# Side-chain changes in a nanobody modelled against a DUF190 domain-containing protein

The target was a DUF190 domain-containing protein, modelled with this sequence: MSTTNHDAESADATEPLLTTRSKKVRFYIPIEKDGAKEIVETVITRLARHFGGATRLPAKGAYVMNDGELVLEEVAVVDCFGVDGGLDELSQIACEIKAGLDEESVAFEITDVATAFA

Starting nanobody, numbered sequentially along the chain: QVQLVETGGGLVQPGGSLRLSCTASGFKLKYYIMYWVRQAPGKGLEWLSEIGFIIGYASYADSVKGRFTISRDNAKNTLYLQMNSLQPDDTAVYFCAKDGLGSTSDDDLFAYWGQGTQVTVSS

Folding the sequences together gives this model.
């Protein structure tokens, strides 16, 4: 719904109360393995340098293993606004996280957001 | 204590080659983005190259692309810069630098670089 009209940007590029539409990335990084905290620090730094800022939130994840065991883990959630056109950079970061943590996959998401800065 | 020690500089003739080394202590360099920068006499810092964390994707300034190669040896905790086809304009002090968040200013980012190593290209 929010970005389905390609021509709307020229006619209503900004609302008076909102400055722009943009994309936000969110990485979910497990932090209990060796080296994970260093990797999180580097991810934050790289996102901040490339896109202008990054925010870390502490979190816990819960999931059920194939054997039925419930597992809780500490997770760093790393948010970055304004990642429009940055998919190659984000994919590279995801590959680095995956390799460094020896994970089969790294969860991240990209969403459309209305961003305002005062 | 984070420390970076650059070595391998010297006097070389135009067209020559040098390999610079940067030995890191106090951290594992594989977890961080690492840089080579240089400062020519009377000029500001010039970014030359970076190598990404973990996998180590490399990128280069246009002025050195094709002539310089960044690499690292994680077992030795050492970063390298192979410099080929050196020209007089490459004369500078060369520094390696560690990526990281500073406390209050951009100068904190460069607090993770050492005294540098002098490269002089002269006939």
């Amino acid at each position: 719904m929010s970005t389905t009209n390609h021509d709307a940007e020229s006619a209503d590029a900004t609302e008076p109360l909102l400055t722009t539409r943009s994309k936000k990335v969110r990485f979910y990084i497990p932090i209990e393995k060796d080296g994970a905290k260093e990797i999180v620090e580097t991810v934050i730094t790289r996102l901040a340098r490339h896109f202008g800022g990054a925010t870390r939130l502490p979190a816990k994840g819960a999931y059920v293993m194939n054997d039925g065991e419930l597992v809780l883990e500490e997770v760093a959630v790393v948010d970055c606004f304004g990642v429009d056109g940055g998919l190659d950079e984000l994919s590279q970061i995801a590959c680095e996280i995956k390799a460094g943590l020896d994970e089969e996959s790294v969860a991240f998401e990209i969403t459309d957001v209305a961003t305002a800065f005062a | 204590q984070v420390q970076l020690v650059e070595t391998g500089g010297g006097l070389v003739q135009p067209g020559g080659s040098l390999r610079l080394s940067c030995t890191a202590s106090g951290f594992k360099l594989k977890y961080y983005i690492m840089y080579w920068v240089r400062q020519a006499p009377g000029k500001g810092l010039e970014w030359l190259s970076e190598i990404g964390f973990i996998i180590g994707y490399a990128s280069y300034a246009d002025s050195v692309k094709g002539r310089f190669t960044i690499s690292r040896d994680n077992a030795k905790n050492t970063l390298y810069l192979q410099m080929n086809s050196l020209q007089p304009d490459d004369t500078a002090v060369y520094f390696c630098a560690k990526d990281g968040l500073g406390s209050t200013s951009d100068d904190d980012l460069f607090a993770y670089w050492g005294q540098g190593t002098q490269v002089t290209v002269s006939s």

All structures and binding outcomes described here are computed predictions, with no affinity measurements behind them.

## Y31F+D99P+G102S

In the starting template, binder Tyr31 in CDR1 lay against target Gly35, Glu38 and Ile39 and made a backbone hydrogen bond to Thr42. In CDR3, Asp99 formed a salt bridge with target Arg49, while Gly102 had no lasting contact. The candidate was predicted to bind far worse and could not be placed reliably on the target. Proline may have distorted CDR3, although its effect was not isolated.

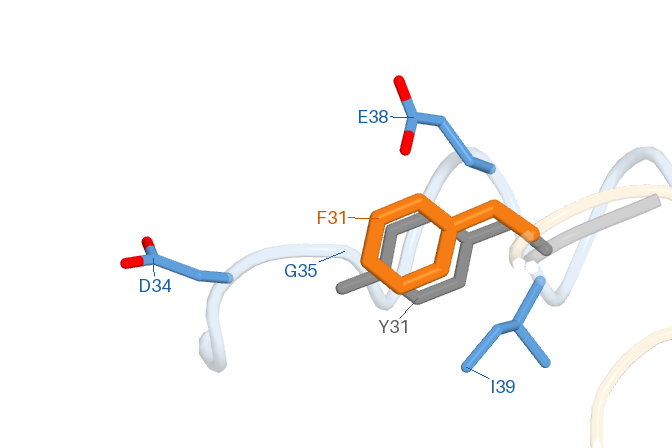
Y31F near target Asp34, Gly35, Glu38 and Ile39, with the old side chain in gray, the new one in orange and target residues in blue. Each close-up shows one of several predicted models, with close polar atoms joined by dashes; the text follows the consensus of the predictions, so the two can differ.

## G52R+Y57I+D99E

In CDR2, binder Gly52 grazed target Glu96 and Tyr57 rested on target Gln92 and Glu96. Asp99 paired with target Arg49. A large predicted loss followed, with no dependable binding pose. Glutamate preserved the charge at position 99, so its extra length, crowding by Arg52 or the branched Ile57 were more plausible causes.

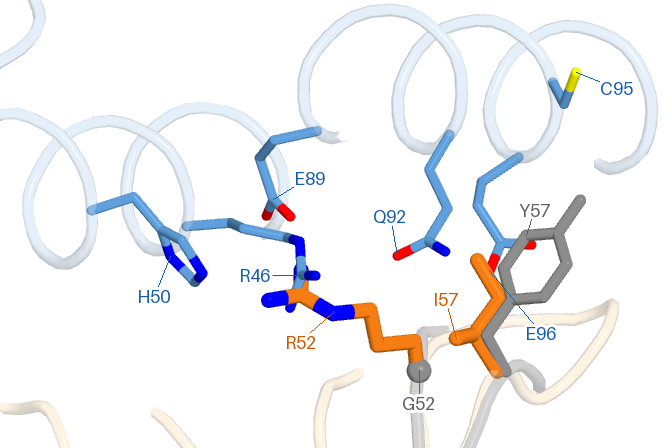
Y57I and G52R overlaid on the template pose, near target Arg46, Gln92 and Glu96.

## Y31N+Y57K+L109K

Binder Tyr31 covered target Gly35, Glu38 and Ile39, Tyr57 met target Gln92 and Glu96, and Leu109 had no regular partner. These changes were predicted to diminish binding sharply. No clear pose emerged, but the small, polar Asn31 may have covered less of the target than a ring did.

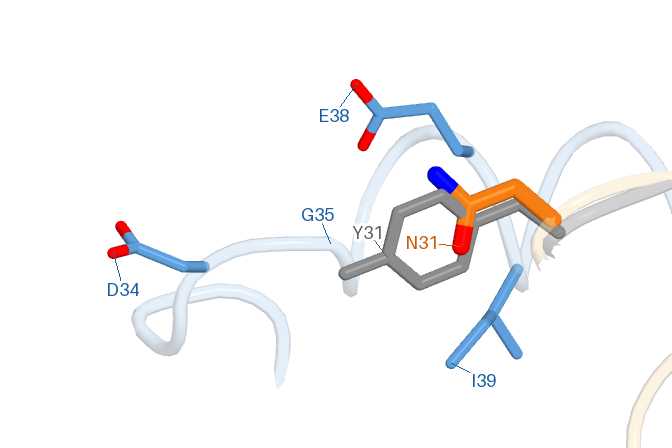
Y31N superimposed on the template pose, beside target Gly35, Glu38 and Ile39.

## F53L+I54R

Binder Phe53 contacted target Thr42, Val43 and Glu96, and Ile54 sat against target Ile39, Glu96, Ala99 and Gly100. Predicted binding was greatly reduced, and the placement became uncertain. Leucine may have filled the space between the target helices less well, and arginine may have been too long and polar for the neighbouring patch.

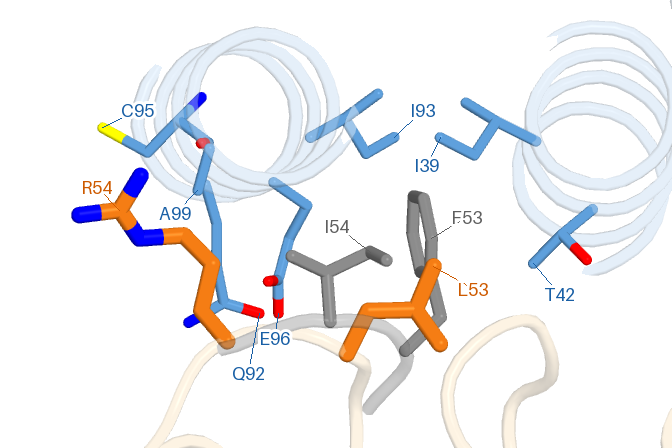
I54R and F53L laid onto the template pose, with target Ile39, Thr42, Glu96 and Ala99.

## Y35I+G56N+G100P

Binder Tyr35 and Gly100 only brushed target Arg49, as Gly56 did target Glu96. The candidate was predicted to bind worse and lacked a reliable pose. Such marginal contacts did not explain the result, though replacing glycines could have restricted the loops.

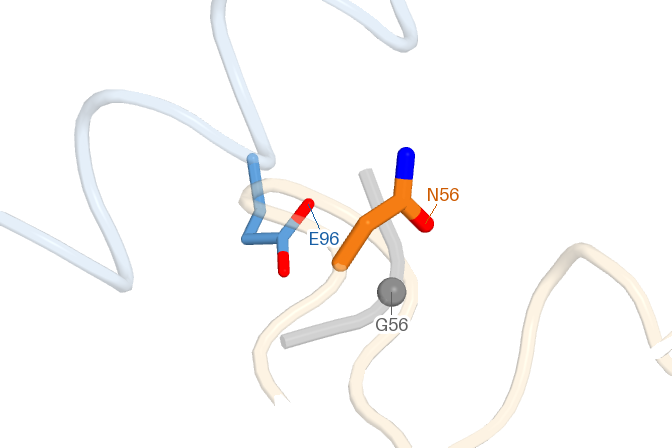
G56N overlaid on the template pose, next to target Glu96.

## I55A+F110M

Binder Ile55 lay across target Cys95, Glu96 and Ala99, whereas Phe110 made no sustained contact. The result was a large predicted loss, without a well-defined complex. Alanine offered less nonpolar surface to the helix, but Met110 might also have altered packing within the nanobody.

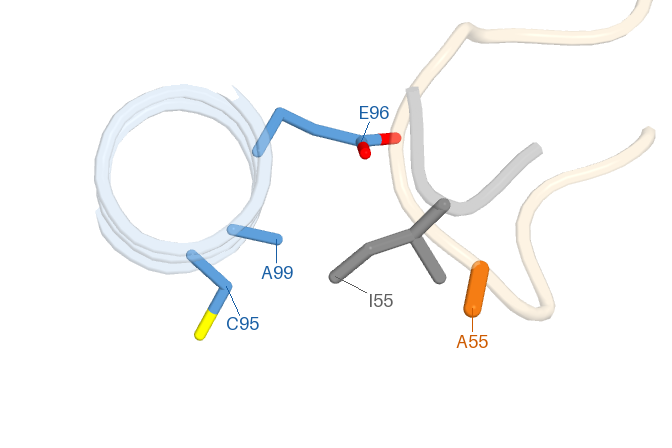
I55A superimposed on the template pose, facing target Cys95, Glu96 and Ala99.

## I55G+D99P

Binder Ile55 touched target Cys95, Glu96 and Ala99, and Asp99 was salt-bridged to target Arg49. Predicted binding was reduced, and no pose could be trusted. Both side-chain interactions were presumably lost, yet the decline was smaller than in the earlier candidates with I55A or D99P, which the contacts did not explain.

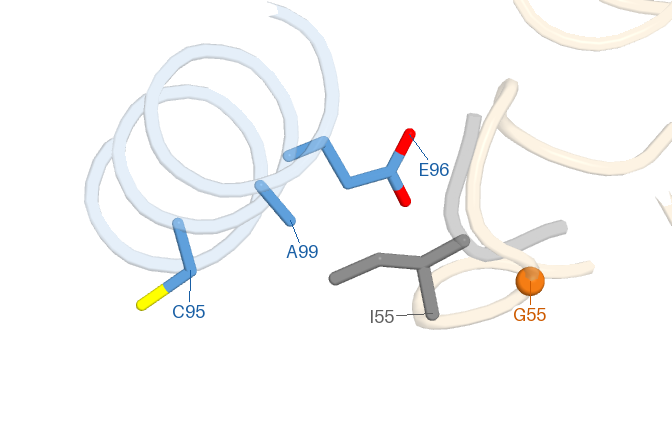
I55G beside target Cys95, Glu96 and Ala99.

## I55A+D107L

Binder Ile55 rested on target Cys95, Glu96 and Ala99, while Asp107 had no consistent partner. This candidate was predicted to bind far worse, and its position on the target was unresolved. A second loss with Ala55, beside a different change, suggested that the site preferred a larger aliphatic residue. The starting design remained the template.

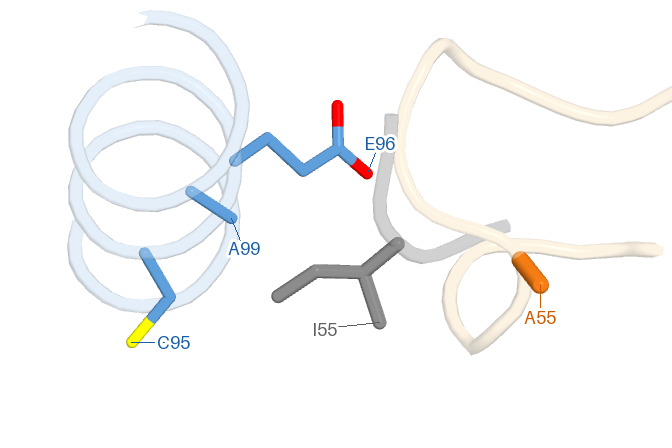
I55A with target Cys95, Glu96 and Ala99.

## I33Y+D99F

Binder Ile33 in CDR1 contacted target Thr42 and Arg46, and Asp99 lay against target Arg49 in a salt bridge. Together, the changes were predicted to boost binding greatly, and the candidate became the template.

Tyr33 kept the isoleucine's partners and added a backbone hydrogen bond to target Thr42. Phe99 gave up the salt bridge but packed against target Thr45 and Arg49. Binder Tyr32 and Tyr35 gained packing with target Thr42 and Arg49, respectively, and binder Glu50 hydrogen-bonded to target His50. Some contacts disappeared, including the bond from binder Tyr31 to target Thr42. The rings probably suited this helix because threonine methyl groups and long arginine side chains offer considerable packing surface. Neither change was tested alone.

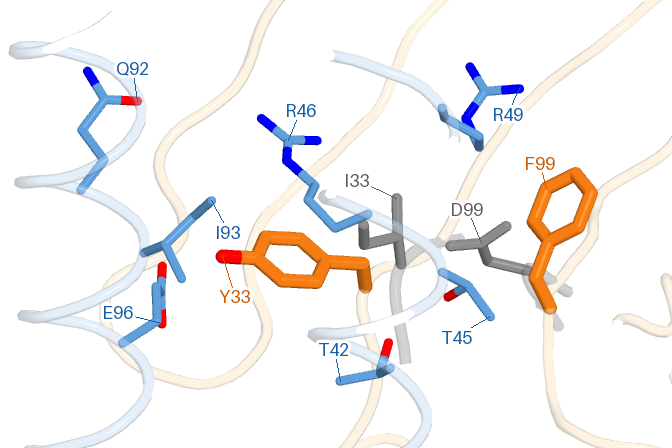
I33Y and D99F near target Thr42, Thr45, Arg46 and Arg49.

## F53W+F99M

In the new template, binder Phe53 touched target Ile39, Thr42, Glu96 and Ile97, with a backbone hydrogen bond to Glu96. Phe99 covered target Thr45 and Arg49. The pair produced a predicted loss.

Both replacements retained those partners, and Trp53 also reached target Val43. However, binder Tyr32 and Tyr35 lost their packing with target Thr42 and Arg49, and the backbone bond to Thr42 passed from binder Tyr33 to Tyr31. The larger indole or the more flexible methionine may have unsettled the surrounding fit.

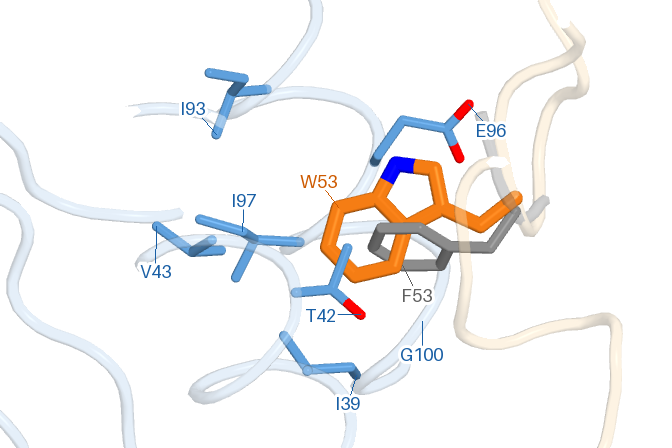
F53W among target Ile39, Thr42, Val43, Glu96 and Ile97.

## Y33D+F99D+D107L

Binder Tyr33 engaged target Thr42 and Arg46, Phe99 engaged target Thr45 and Arg49, and Asp107 had no stable contact. Predicted binding was severely reduced. The pose shifted, and although Asp33 formed a salt bridge with target Arg46, binder Glu50 lost its own. Asp99 touched only target Thr45. Matching the arginines' charge apparently could not replace aromatic packing.

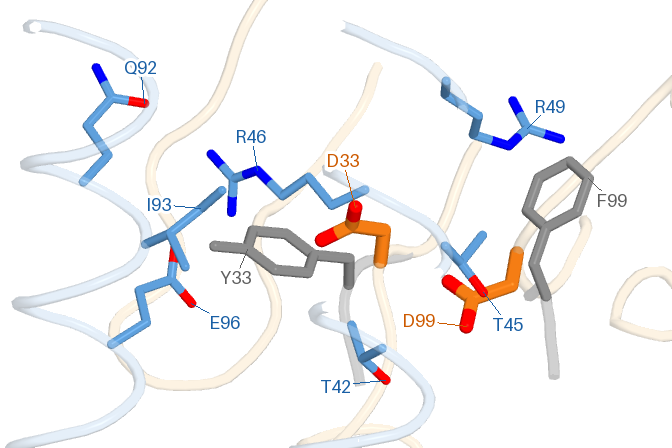
Y33D and F99D beside target Thr42, Thr45, Arg46 and Arg49.

## Y33T+Y57F+F99D

Binder Tyr33 and Phe99 together spanned target Thr42, Thr45, Arg46 and Arg49. Tyr57 lay on target Gln92, Cys95 and Glu96, with a backbone bond to Glu96. The candidate was predicted to bind much worse. Thr33 scarcely reached the target, Asp99 lacked contact with target Arg49, and Phe57 lost target Cys95. Binder Glu50 also lost its bonds to target Arg46 and His50, suggesting that the rings at 33 and 99 had helped position their neighbours.

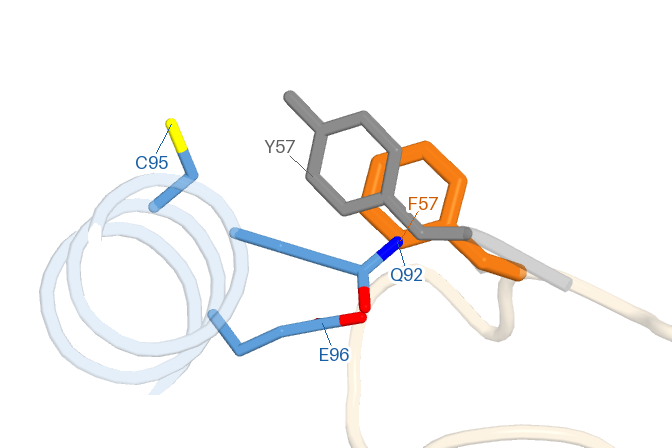
Y57F next to target Gln92, Cys95 and Glu96.

## Y33V+F99P+D107R

Binder Tyr33 sat on target Thr42 and Arg46, and Phe99 on target Thr45 and Arg49. Asp107 had no persistent partner. A large predicted loss resulted, leaving no credible pose. Removing both rings was a likely contributor, possibly compounded by proline's constraint on the CDR3 backbone.

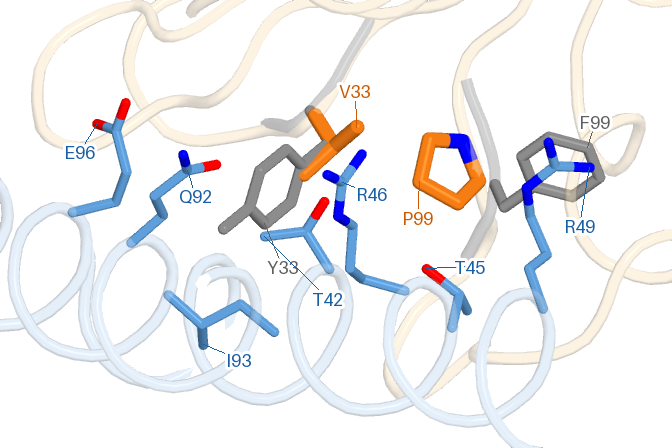
Y33V and F99P overlaid on the template pose, with target Thr42, Thr45, Arg46 and Arg49.

## Y33R+I54L+L101P

Binder Tyr33 contacted target Thr42 and Arg46. Ile54 touched target Ala99 and Gly100 and made a backbone bond to Glu96, while Leu101 met target Glu41 through packing and a backbone bond. The changes were predicted to diminish binding greatly. Without a reliable pose, the causes remained speculative: Arg33 could have repelled target Arg46, and Pro101, which has no amide hydrogen, could have disrupted the bond to target Glu41.

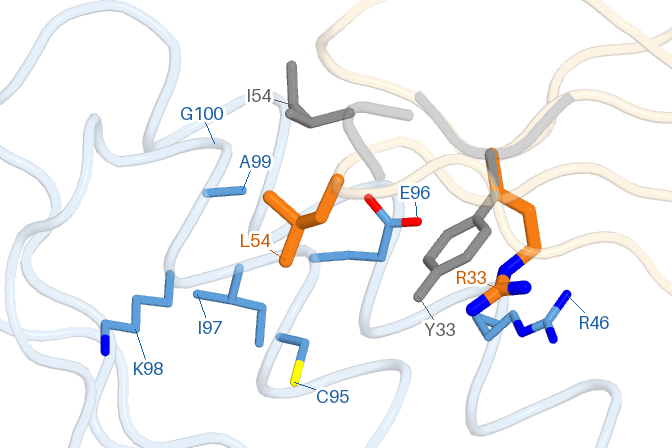
Y33R and I54L laid onto the template pose, near target Arg46, Glu96, Ala99 and Gly100.

## G52A+I55L+Y57S

Binder Gly52 skimmed target Glu96. Ile55 contacted target Cys95, Glu96 and Ala99, Tyr57 contacted target Gln92, Cys95 and Glu96, and both made backbone bonds to Glu96. Predicted binding was improved, and all three changes were carried into the template.

Ala52 remained a marginal contact, Leu55 preserved the isoleucine's interactions, and Ser57 exchanged ring packing for a hydrogen bond to target Gln92. Binder Tyr35 switched from packing against target Arg49 to hydrogen-bonding with Arg46. Target Thr42 lost contact with binder Tyr32, and its backbone bond moved from binder Tyr33 to Tyr31. The gain may have reflected new polar bonds alongside preserved aliphatic packing, but no single change could be credited.

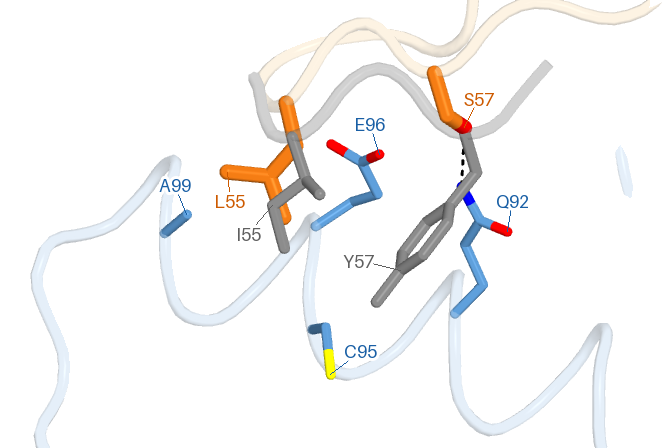
I55L and Y57S facing target Gln92, Cys95, Glu96 and Ala99.

## Y32H+F53I+L55H

Binder Tyr32 lay against target Glu38 and Glu41, hydrogen-bonding to the latter. Phe53 touched target Ile39, Thr42 and Glu96, and Leu55 touched target Cys95, Glu96 and Ala99. The candidate was predicted to bind far worse and had no convincing placement. Histidine may have been too short at 32 or too polar at 55, and isoleucine may have been a poor substitute for the flat ring at 53.

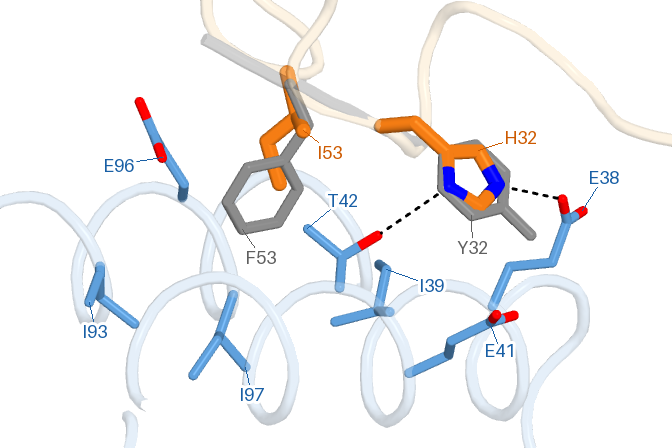
F53I and Y32H near target Glu38, Ile39, Glu41, Thr42 and Glu96.

## I54A+S57F+D107L

Binder Ile54 rested on target Ala99 and Gly100, with a backbone bond to Glu96. Ser57 hydrogen-bonded to target Gln92, and Asp107 had no lasting contact. Predicted binding was essentially unchanged, so the template was retained. Ala54 kept the backbone bond and touched target Glu96 and Ala99, Phe57 packed against target Gln92, and Leu107 found no regular partner. These positions appeared tolerant, although opposing effects could have cancelled.

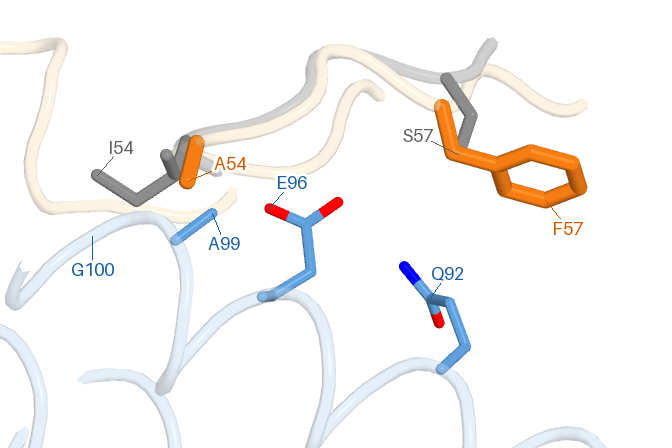
I54A and S57F beside target Gln92, Glu96, Ala99 and Gly100.

## I33Y+G52A+I55L+Y57S+D99F

The best design overall combined these five changes. It was predicted to bind far better than the starting nanobody, and its interface was modelled with moderate confidence.

Final sequence: QVQLVETGGGLVQPGGSLRLSCTASGFKLKYYYMYWVRQAPGKGLEWLSEIAFILGSASYADSVKGRFTISRDNAKNTLYLQMNSLQPDDTAVYFCAKFGLGSTSDDDLFAYWGQGTQVTVSS

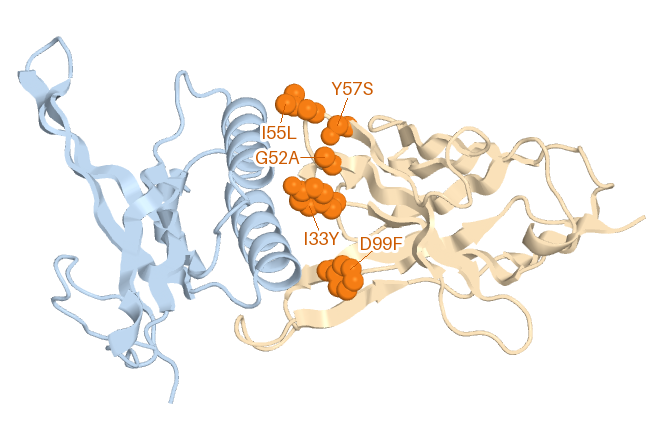
The whole final complex, with the target in pale blue, the binder in pale orange and side chains that differ from the start as orange spheres.

The predictions favored a binder spanning two target helices, although every candidate combined changes and individual preferences were therefore inferred. Along target Thr42 to Arg49, they favored aromatic residues at binder positions 33 and 99, supported by a salt bridge from binder Glu50 and a hydrogen bond from binder Tyr35 to target Arg46. Binder Tyr31, Tyr32 and Leu101 added packing and hydrogen bonds around target Glu38 to Thr45, and binder Phe53 bridged the two helices.

On the second helix, the predictions favored leucine or isoleucine at binder position 55, with backbone bonds from positions 54 and 55 to target Glu96. Binder position 52 accepted glycine or alanine, 54 accepted isoleucine or alanine, and 57 could meet target Gln92 with either serine or a ring. The predictions disfavored candidates with small or charged residues at 33 and 99, replacements for Phe53, small or polar residues at 55, arginine at 52 or 54, or proline at binder positions 99 to 101.